# Interface substitutions in a minibinder against FtsE

The target was the cell division ATP-binding protein FtsE.

Target sequence: MSIIRLDGITKHYVAKGETCQALHDIQLTIKQGTIQGIIGFSGAGKSTLLRTINLLERPDSGKVWVNGVELTALTARALRQQRQSIGMIFQHFNLVQNATVEQNIGLPLEIAGIRAAERRQRIAEVLAMVGLEAKAKAYPAQLSGGQKQRVGIARALVTRPTILLCDEPTSALDPRTRDTILDFLQQLNRTMNLTLVLVTHEMAVVNAICHQVAVMDQGQIVEHFDFSAPARRPTSDIGRYLFGQPIREQRYG

Starting binder: MTEAEKRRKKEVIREIVEEYERRYRNGEADGESIPPETMVRMLEGLSLDGADFLLITNVPPKN

Predicted complex (target, then binder):
């Protein structure tokens, strides 16, 4: 069952007097409970595509469906309610430096008007999920990069989303710390039936956790692979470059 | 960050805080709620993307 559907998504920007087509006629369906990768070179439109899913970037044309609801047709008030089911993780953590771990994690609940008793309960739950109970009173400056990312993940989880949008979630981390974060994201996908949409330029990330991957080039999806299906070779120049080895061999197991 | 992005961030923060302060004044805050002026300083410490994300989690008032 699909949880996300992008139907004919087109987006333009005007930069330095020129119209730039950031996305062109994107068609993408993402199955509930899977990890969908989005890969391509810098400027291919990956982050723009990710941001259309929660309408941080409003498309110029096309429709965005999440949880069976067309987000592009909603009023601003209704859209805010629907967006609570969509969490987001950032490459550079995006933590408030002069706030504690628990204050950072609780910020979405404060803004949503959730009362203190429930806020405390939810903060405790997500701290346990990310293994940072002992750091609740710590400040970001006292944390490793991996710990900072776990706080960002906890903040995204505190609203109890069904979808997690991940914009280069491990690119600021060393490879060993990256692997621990990827294992954790994979665990969330399995134990919470959480749907992940992950932008990356690293095939190691795709090979480690993704069930499907869309290859982007110049604002278009040029290939899509489902790793549960029979192996096939990439046919686009970008796909061949990014998948220097047959995808099936890396996943053959 | 461009000047346009800085202006957008200021407006995003104001939109969040105006709604938050309205709830605070209307008795929807509790004794553990972050004071509105402290909320402003916290939001100023985020990137535009982080502030935009928090804006989209801002729910309408309950009936």
């Amino acid at each position: 069952m699909s949880i996300i559907r992008l139907d004919g998504i087109t987006k333009h920007y005007v930069a330095k007097g020129e119209t730039c087509q950031a996305l062109h006629d994107i068609q993408l369906t993402i199955k509930q409970g899977t990890i969908q990768g989005i890969i391509g070179f810098s400027g291919a439109g990956k982050s723009t595509l990710l941001r259309t899913i929660n309408l941080l970037e409003r498309p110029d044309s096309g429709k965005v469906w999440v949880n069976g609801v067309e987000l592009t047709a909603l009023t601003a008030r209704a859209l805010r309610q629907q967006r609570q089911s969509i969490g987001m993780i950032f490459q550079h953590f995006n933590l408030v430096q002069n706030a504690t771990v628990e204050q950072n994690i609780g910020l979405p609940l404060e803004i949503a008007g959730i009362r203190a008793a429930e806020r405390r309960q939810r903060i405790a739950e997500v701290l346990a999920m990310v293994g940072l109970e002992a750091k609740a009173k710590a400040y970001p400056a006292q944390l490793s990069g991996g710990q900072k990312q776990r706080v960002g993940i906890a903040r995204a989880l505190v609203t109890r989303p069904t979808i997690l949008l991940c914009d280069e979630p491990t690119s600021a981390l060393d490879p060993r710390t990256r692997d621990t974060i990827l294992d954790f994201l994979q665990q969330l996908n399995r134990t919470m039936n959480l749907t992940l949409v992950l932008v990356t330029h690293e095939m190691a990330v795709v090979n480690a956790i993704c069930h499907q991957v869309a290859v982007m080039d110049q604002g278009q999806i040029v290939e899509h692979f489902d790793f549960s299906a029979p192996a096939r070779r990439p046919t686009s120049d970008i796909g061949r470059y990014l998948f220097g080895q047959p995808i099936r061999e890396q996943r053959y197991g | 960050m461009t000047e346009a992005e800085k202006r957008r961030k200021k407006e995003v923060i104001r939109e969040i805080v105006e709604e938050y302060e309205r709830r605070y004044r209307n008795g929807e805050a509790d004794g553990e709620s972050i004071p509105p002026e402290t909320m402003v300083r916290m939001l100023e410490g985020l990137s535009l993307d982080g502030a935009d994300f928090l804006l989209i989690t801002n729910v309408p008032p309950k009936n």

All structures and outcomes here were predicted by computation, and none was measured.

## The loops and helix 3

The first mutant of the template (the best design so far, initially the starting binder) was Asp30→His. This loop aspartate had rested against target Ala116, hydrogen-bonded to its backbone and formed a salt bridge with target Arg119. With histidine, the binder was predicted to hold the target less firmly. His30 found no lasting partner, and binder Thr57 and Val59 lost contacts with target Gln84. The negative charge probably helped anchor the loop.

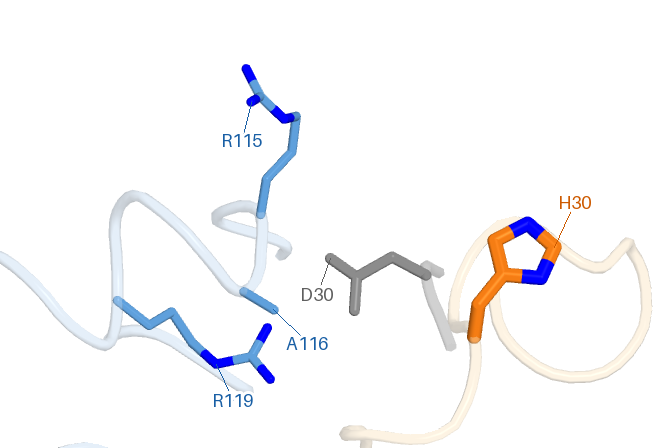
Asp30→His beside target Arg115, Ala116 and Arg119, with the old side chain gray, the new one orange and target residues blue. In every panel, a dashed line is a polar contact in that particular model; the text goes by what most predictions agree on, which may be fewer bonds.

Ser47→Leu replaced a loop serine whose side chain and backbone both hydrogen-bonded to target Asn94. Carrying it, the design was a weaker predicted binder than the template. Leu47 made no stable contact, and binder Asp49 left target Arg51 and Phe90. The small hydroxyl side chain likely helped position this stretch.

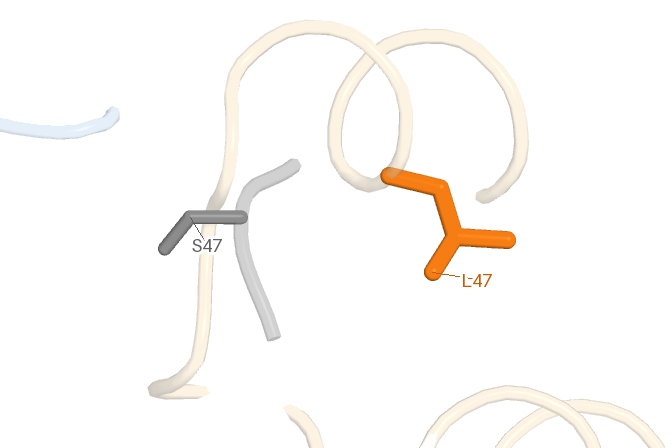
Ser47→Leu, with the old binder laid onto the new pose and no target residue near enough to draw.

Ile56→Phe altered a helix 3 residue lying against target Leu56 and Arg83. In the model, this mutant performed about on par with the template and was not kept. Phe56 touched the same residues, so the ring apparently added little.

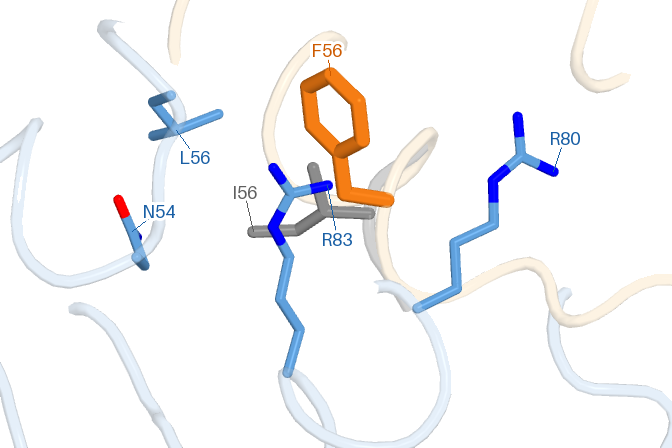
Ile56→Phe near target Asn54, Leu56, Arg80 and Arg83.

## Helix 2 and the patch around target Val96

Gly27→Tyr/Leu46→Asn changed two loop residues: Gly27 had no regular target contact, while Leu46 sat against target Leu95 and Val96. The pair produced far weaker predicted binding. The binder could not be placed reliably, leaving its new contacts unknown. A polar amide may suit this hydrophobic patch poorly, but losing the flexible glycine could also have mattered.

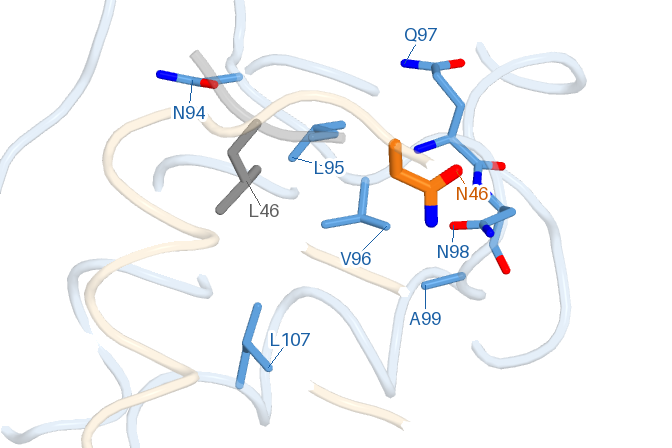
Leu46→Asn, with the mutant laid onto the template's pose near target Leu95, Val96 and Leu107.

Leu46→Tyr/Pro60→Phe replaced the same leucine along with a tail proline that touched target Arg77. The computed verdict was that binding worsened. Tyr46 met target Val96 and Leu107 and hydrogen-bonded to Arg155, while Phe60 only grazed target Arg80. Binder Ser47 lost its backbone bond to target Asn94, suggesting a disturbed loop, though either substitution could have been responsible.

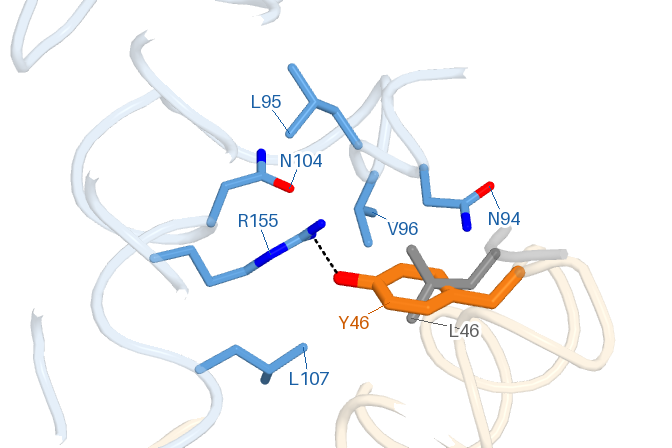
Leu46→Tyr among target Asn94, Val96, Leu107 and Arg155.

Leu43→Phe/Leu46→Pro paired another Leu46 substitution with one in helix 2, where Leu43 had only brushed target Leu107 and Ile111. With both, the binder was predicted to hold the target far less firmly. No dependable arrangement of the complex emerged. Proline may have distorted the loop, or phenylalanine may have crowded the helix.

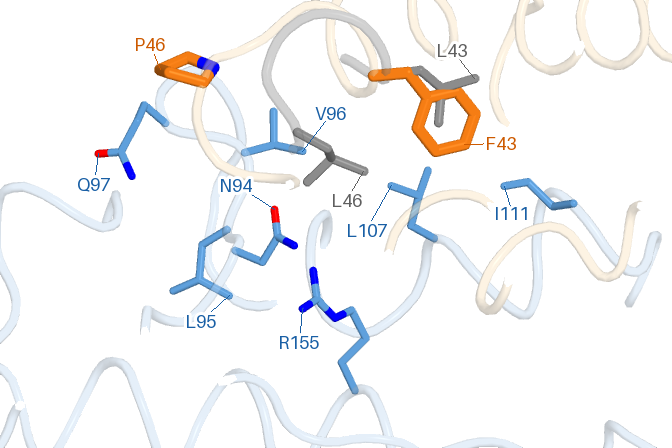
Leu43→Phe/Leu46→Pro, with the mutant laid onto the template's pose near target Leu95, Val96, Leu107 and Ile111.

Met42→Ile changed a helix 2 residue resting on target Val96. Carrying it, the design was expected to be a far weaker binder than the template. Ile42 reached target Val96 and Leu107, but the binder shifted, losing Glu15's salt bridge to target Arg80 and contacts with target Gln84. Isoleucine branches close to the backbone and probably could not fit as flexible methionine had.

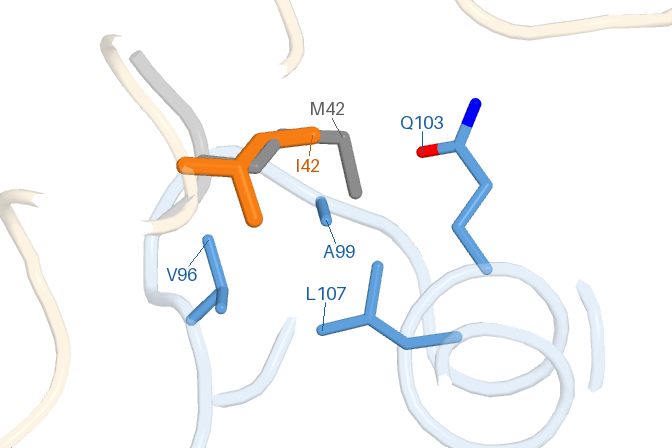
Met42→Ile beside target Val96, Ala99, Gln103 and Leu107.

## Charged residues around the interface

Asp49→Pro, at the start of helix 3, removed an aspartate that formed a salt bridge with target Arg51 and touched Phe90. This mutant was predicted to perform better than the template, and it became the new template. Pro49 stayed against target Phe90. Binder Thr57 gained a backbone bond to target Arg80 and binder Asn58 reached target Pro108 and Ala112, although the salt bridges from binder positions 15 and 49 were lost. Proline often suits a helix's first turn and may have settled this helix against the target.

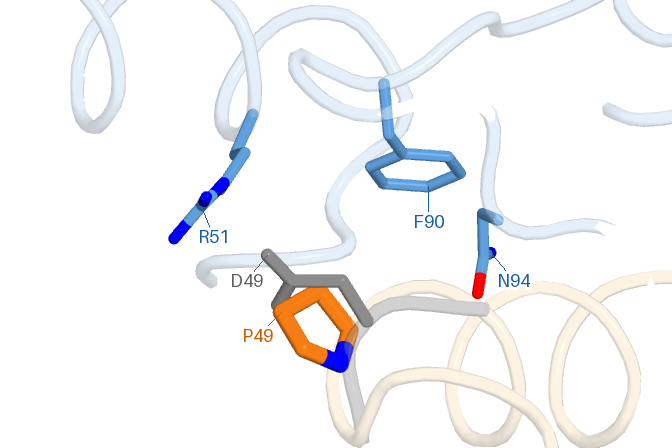
Asp49→Pro near target Arg51, Phe90 and Asn94.

Glu32→Lys reversed the charge of a loop residue that touched target Ala116 and paired with Arg120. The substitution produced weaker modelled binding. Lys32 still touched target Ala116 and made a backbone bond to Arg119, but the salt bridges from binder positions 30 and 32 disappeared. The target's arginines likely disfavored another positive charge.

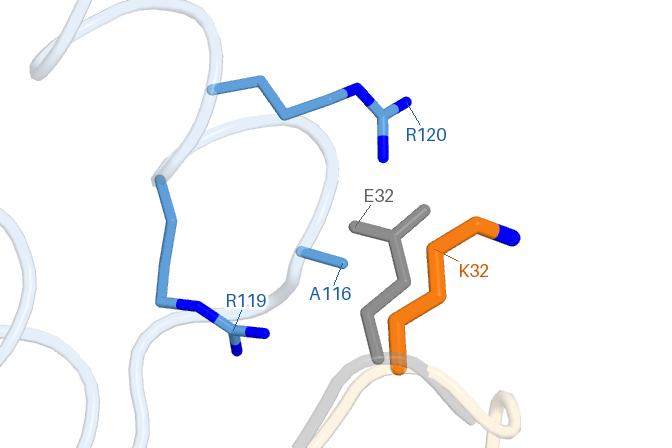
Glu32→Lys beside target Ala116, Arg119 and Arg120.

Arg23→Lys shortened a helix 1 side chain that hydrogen-bonded to the backbone of target Ile111. Predicted engagement was reduced relative to the template. Lys23 bonded to the backbones of target Ile111 and Ala112, so the local contacts did not explain the decline. Farther away, binder Thr57 lost its backbone bonds to target Arg80 and Gln84, which may have contributed.

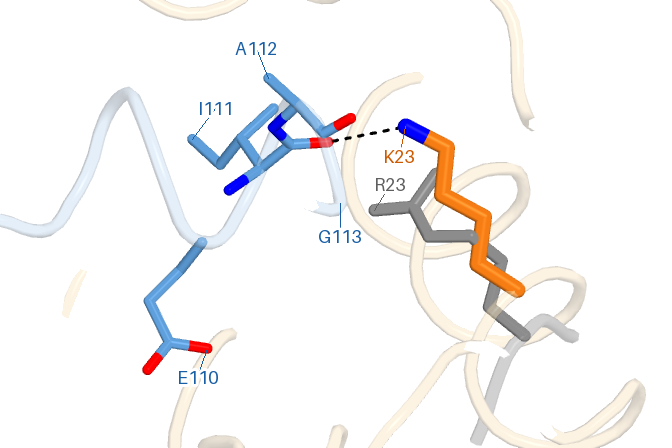
Arg23→Lys near target Glu110, Ile111, Ala112 and Gly113.

## The surface around target Ile111

Ile16→Tyr/Ile56→Trp enlarged both Ile16, which leaned on target Ile111 from helix 1, and Ile56, which touched target Leu56 and Arg83. Computed binding worsened greatly. Tyr16 added a hydrogen bond to the backbone of target Ile111, but binder Leu54 lost that residue, and Trp56 touched only target Arg83. Excess bulk was a plausible cause at either position.

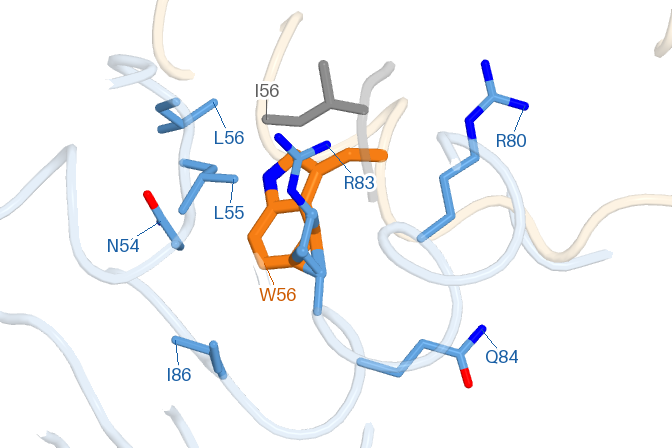
Ile56→Trp among target Leu56, Arg80, Arg83 and Gln84.

Val59→Phe changed a residue just past helix 3 that lightly touched target Arg80 and Ile111. With it, the binder was predicted to hold the target far less firmly. Phe59 settled on target Ile111, but binder Phe53 left target Phe90 and binder Thr57 lost its backbone bond to target Arg80. Accommodating the ring may have unseated part of helix 3.

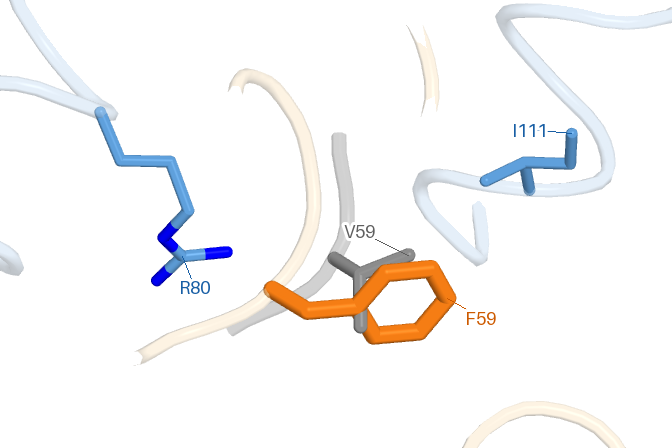
Val59→Phe beside target Arg80 and Ile111.

Gly50→Met/Asn58→Phe altered both ends of helix 3. Gly50 had scarcely reached target Phe90 and Asn94, while Asn58 lay against target Pro108, Ile111 and Ala112, its backbone bonded to Arg80. Carrying the pair, the design was a stronger predicted binder and became the template. Met50 fitted against target Phe90, Asn94 and Arg155, and Phe58 kept the asparagine's contacts while adding target Thr159. Both probably filled available space with hydrophobic surface, but neither was tested alone.

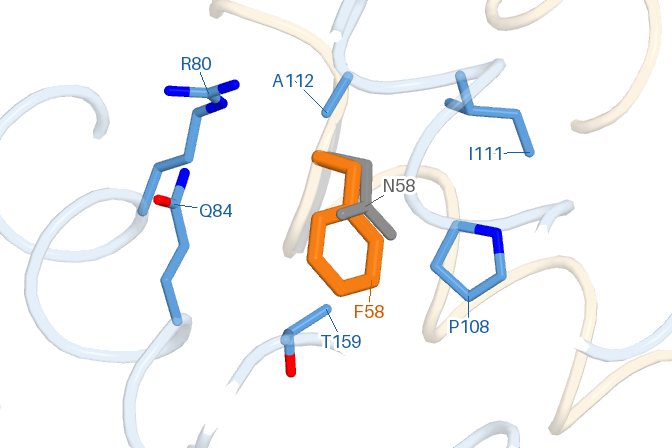
Asn58→Phe among target Arg80, Pro108, Ile111, Ala112 and Thr159.

## Helix 2 and the interface margins

Val40→Arg/Gly45→Gln changed helix 2, where Val40 had no lasting target contact and Gly45 just reached target Leu95. In the model, the mutant performed about on par with the template and was not kept. Arg40 found no partner, while Gln45 touched target Val96 and hydrogen-bonded to Asn98 and the Gln97 backbone. These polar bonds may merely have replaced bonds to water.

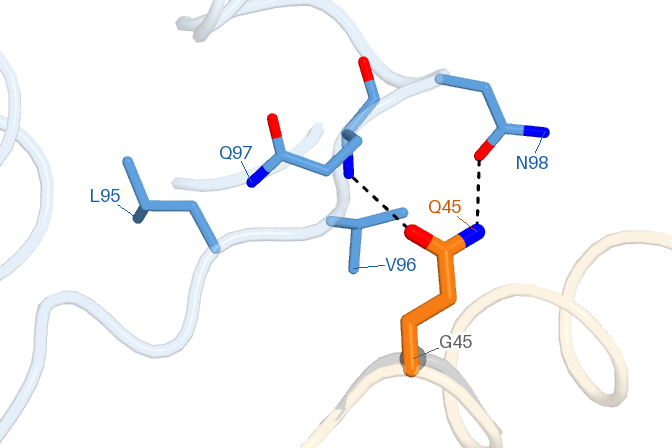
Gly45→Gln near target Leu95, Val96, Gln97 and Asn98.

Ile56→Ala trimmed the side chain lying against target Leu56 and Arg83. It left predicted binding essentially unaltered, and the template kept isoleucine. Ala56 retained the contact and backbone bond with target Arg83, although neither it nor binder Asp52 now touched target Leu56. Together with the phenylalanine result, this suggested that the isoleucine side chain contributed little.

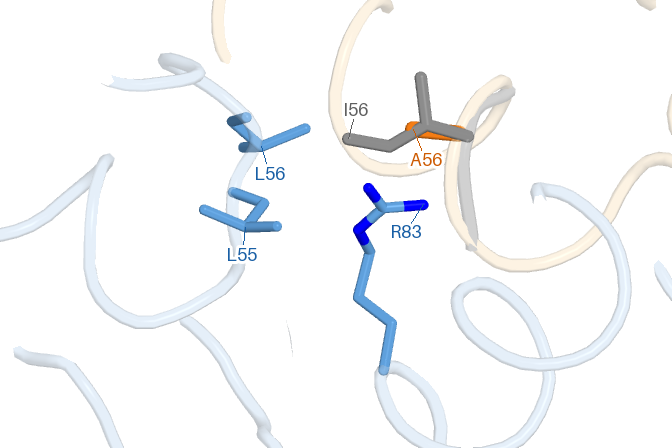
Ile56→Ala beside target Leu55, Leu56 and Arg83.

Ile34→Met replaced a loop residue that rested on target Glu110 and made a backbone hydrogen bond to it. Modelled engagement was comparable to the template's, and the substitution was not carried forward. Met34 kept the contact without the bond, while binder Met42 reached target Leu107, perhaps offsetting the loss.

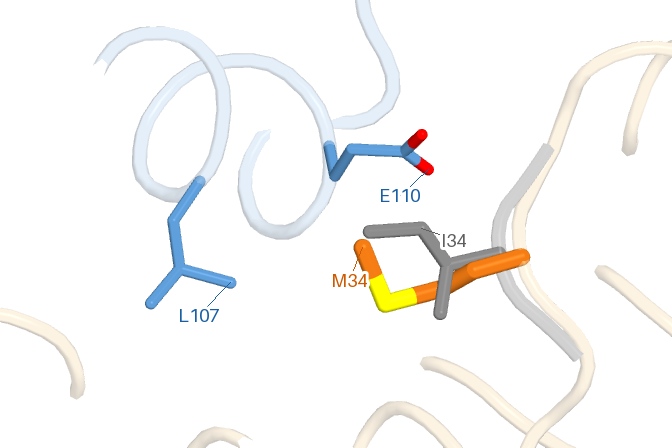
Ile34→Met near target Leu107 and Glu110.

Met39→Phe/Leu46→Tyr replaced Met39, which lay on target Leu107 and Ile111, and Leu46, which touched target Val96. The computed verdict was much poorer binding. Phe39 kept the same partners, Tyr46 spread over target Asn94, Val96 and Leu107, and binder Asp52 left target Leu56. These contacts did not explain so large a drop, though the rigid rings may have fitted poorly.

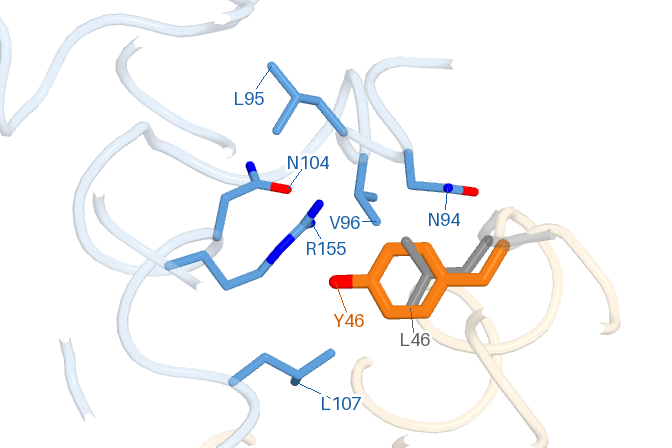
Leu46→Tyr near target Asn94, Leu95, Val96 and Leu107.

## The whole interface

The best design carried Asp49→Pro/Gly50→Met/Asn58→Phe. It was predicted to bind far better than the starting binder, with a confidently modelled interface.

Final binder: MTEAEKRRKKEVIREIVEEYERRYRNGEADGESIPPETMVRMLEGLSLPMADFLLITFVPPKN

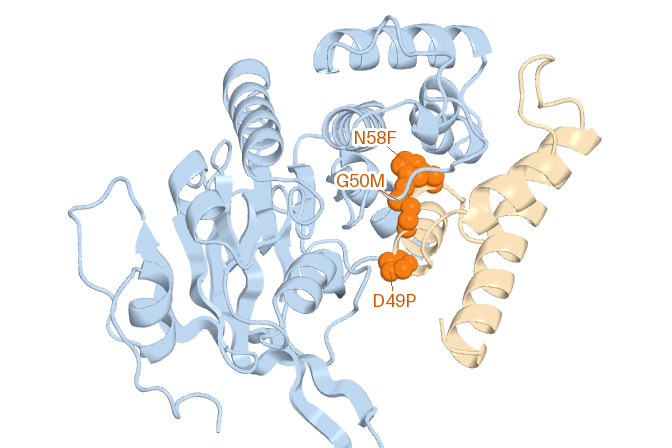
The final complex, with the target pale blue, the binder pale orange and side chains that differ from the start as orange spheres.

The predictions favored a binder whose helix 3 began with proline at 49 and carried hydrophobic side chains: Met50 and Phe53 against target Phe90, and Leu54 and Phe58 against target Pro108 and Ile111. Binder Ile16, Met39, Met42 and Leu46 covered target Val96, Leu107 and Ile111 with nonaromatic hydrophobic groups. Unbranched methionine was strongly preferred to isoleucine at 42, and every mutant lacking Leu46 fared worse, although each carried a second substitution.

Among the binder's polar positions, the predictions favored acidic residues at 30 and 32 facing target Arg119 and Arg120, serine at 47 for target Asn94, and arginine over lysine at 23. Binder Tyr20, never varied, held target Glu110 alongside Ile34. Positions 34, 40, 45 and 56 tolerated some change. The substitutions to avoid were those that removed the loop's negative charges, put leucine at 47 or branching at 42, or placed a ring at 59. Rings at 16, 39, 43 and 46 and tryptophan at 56 were also suspect, though tested only in pairs.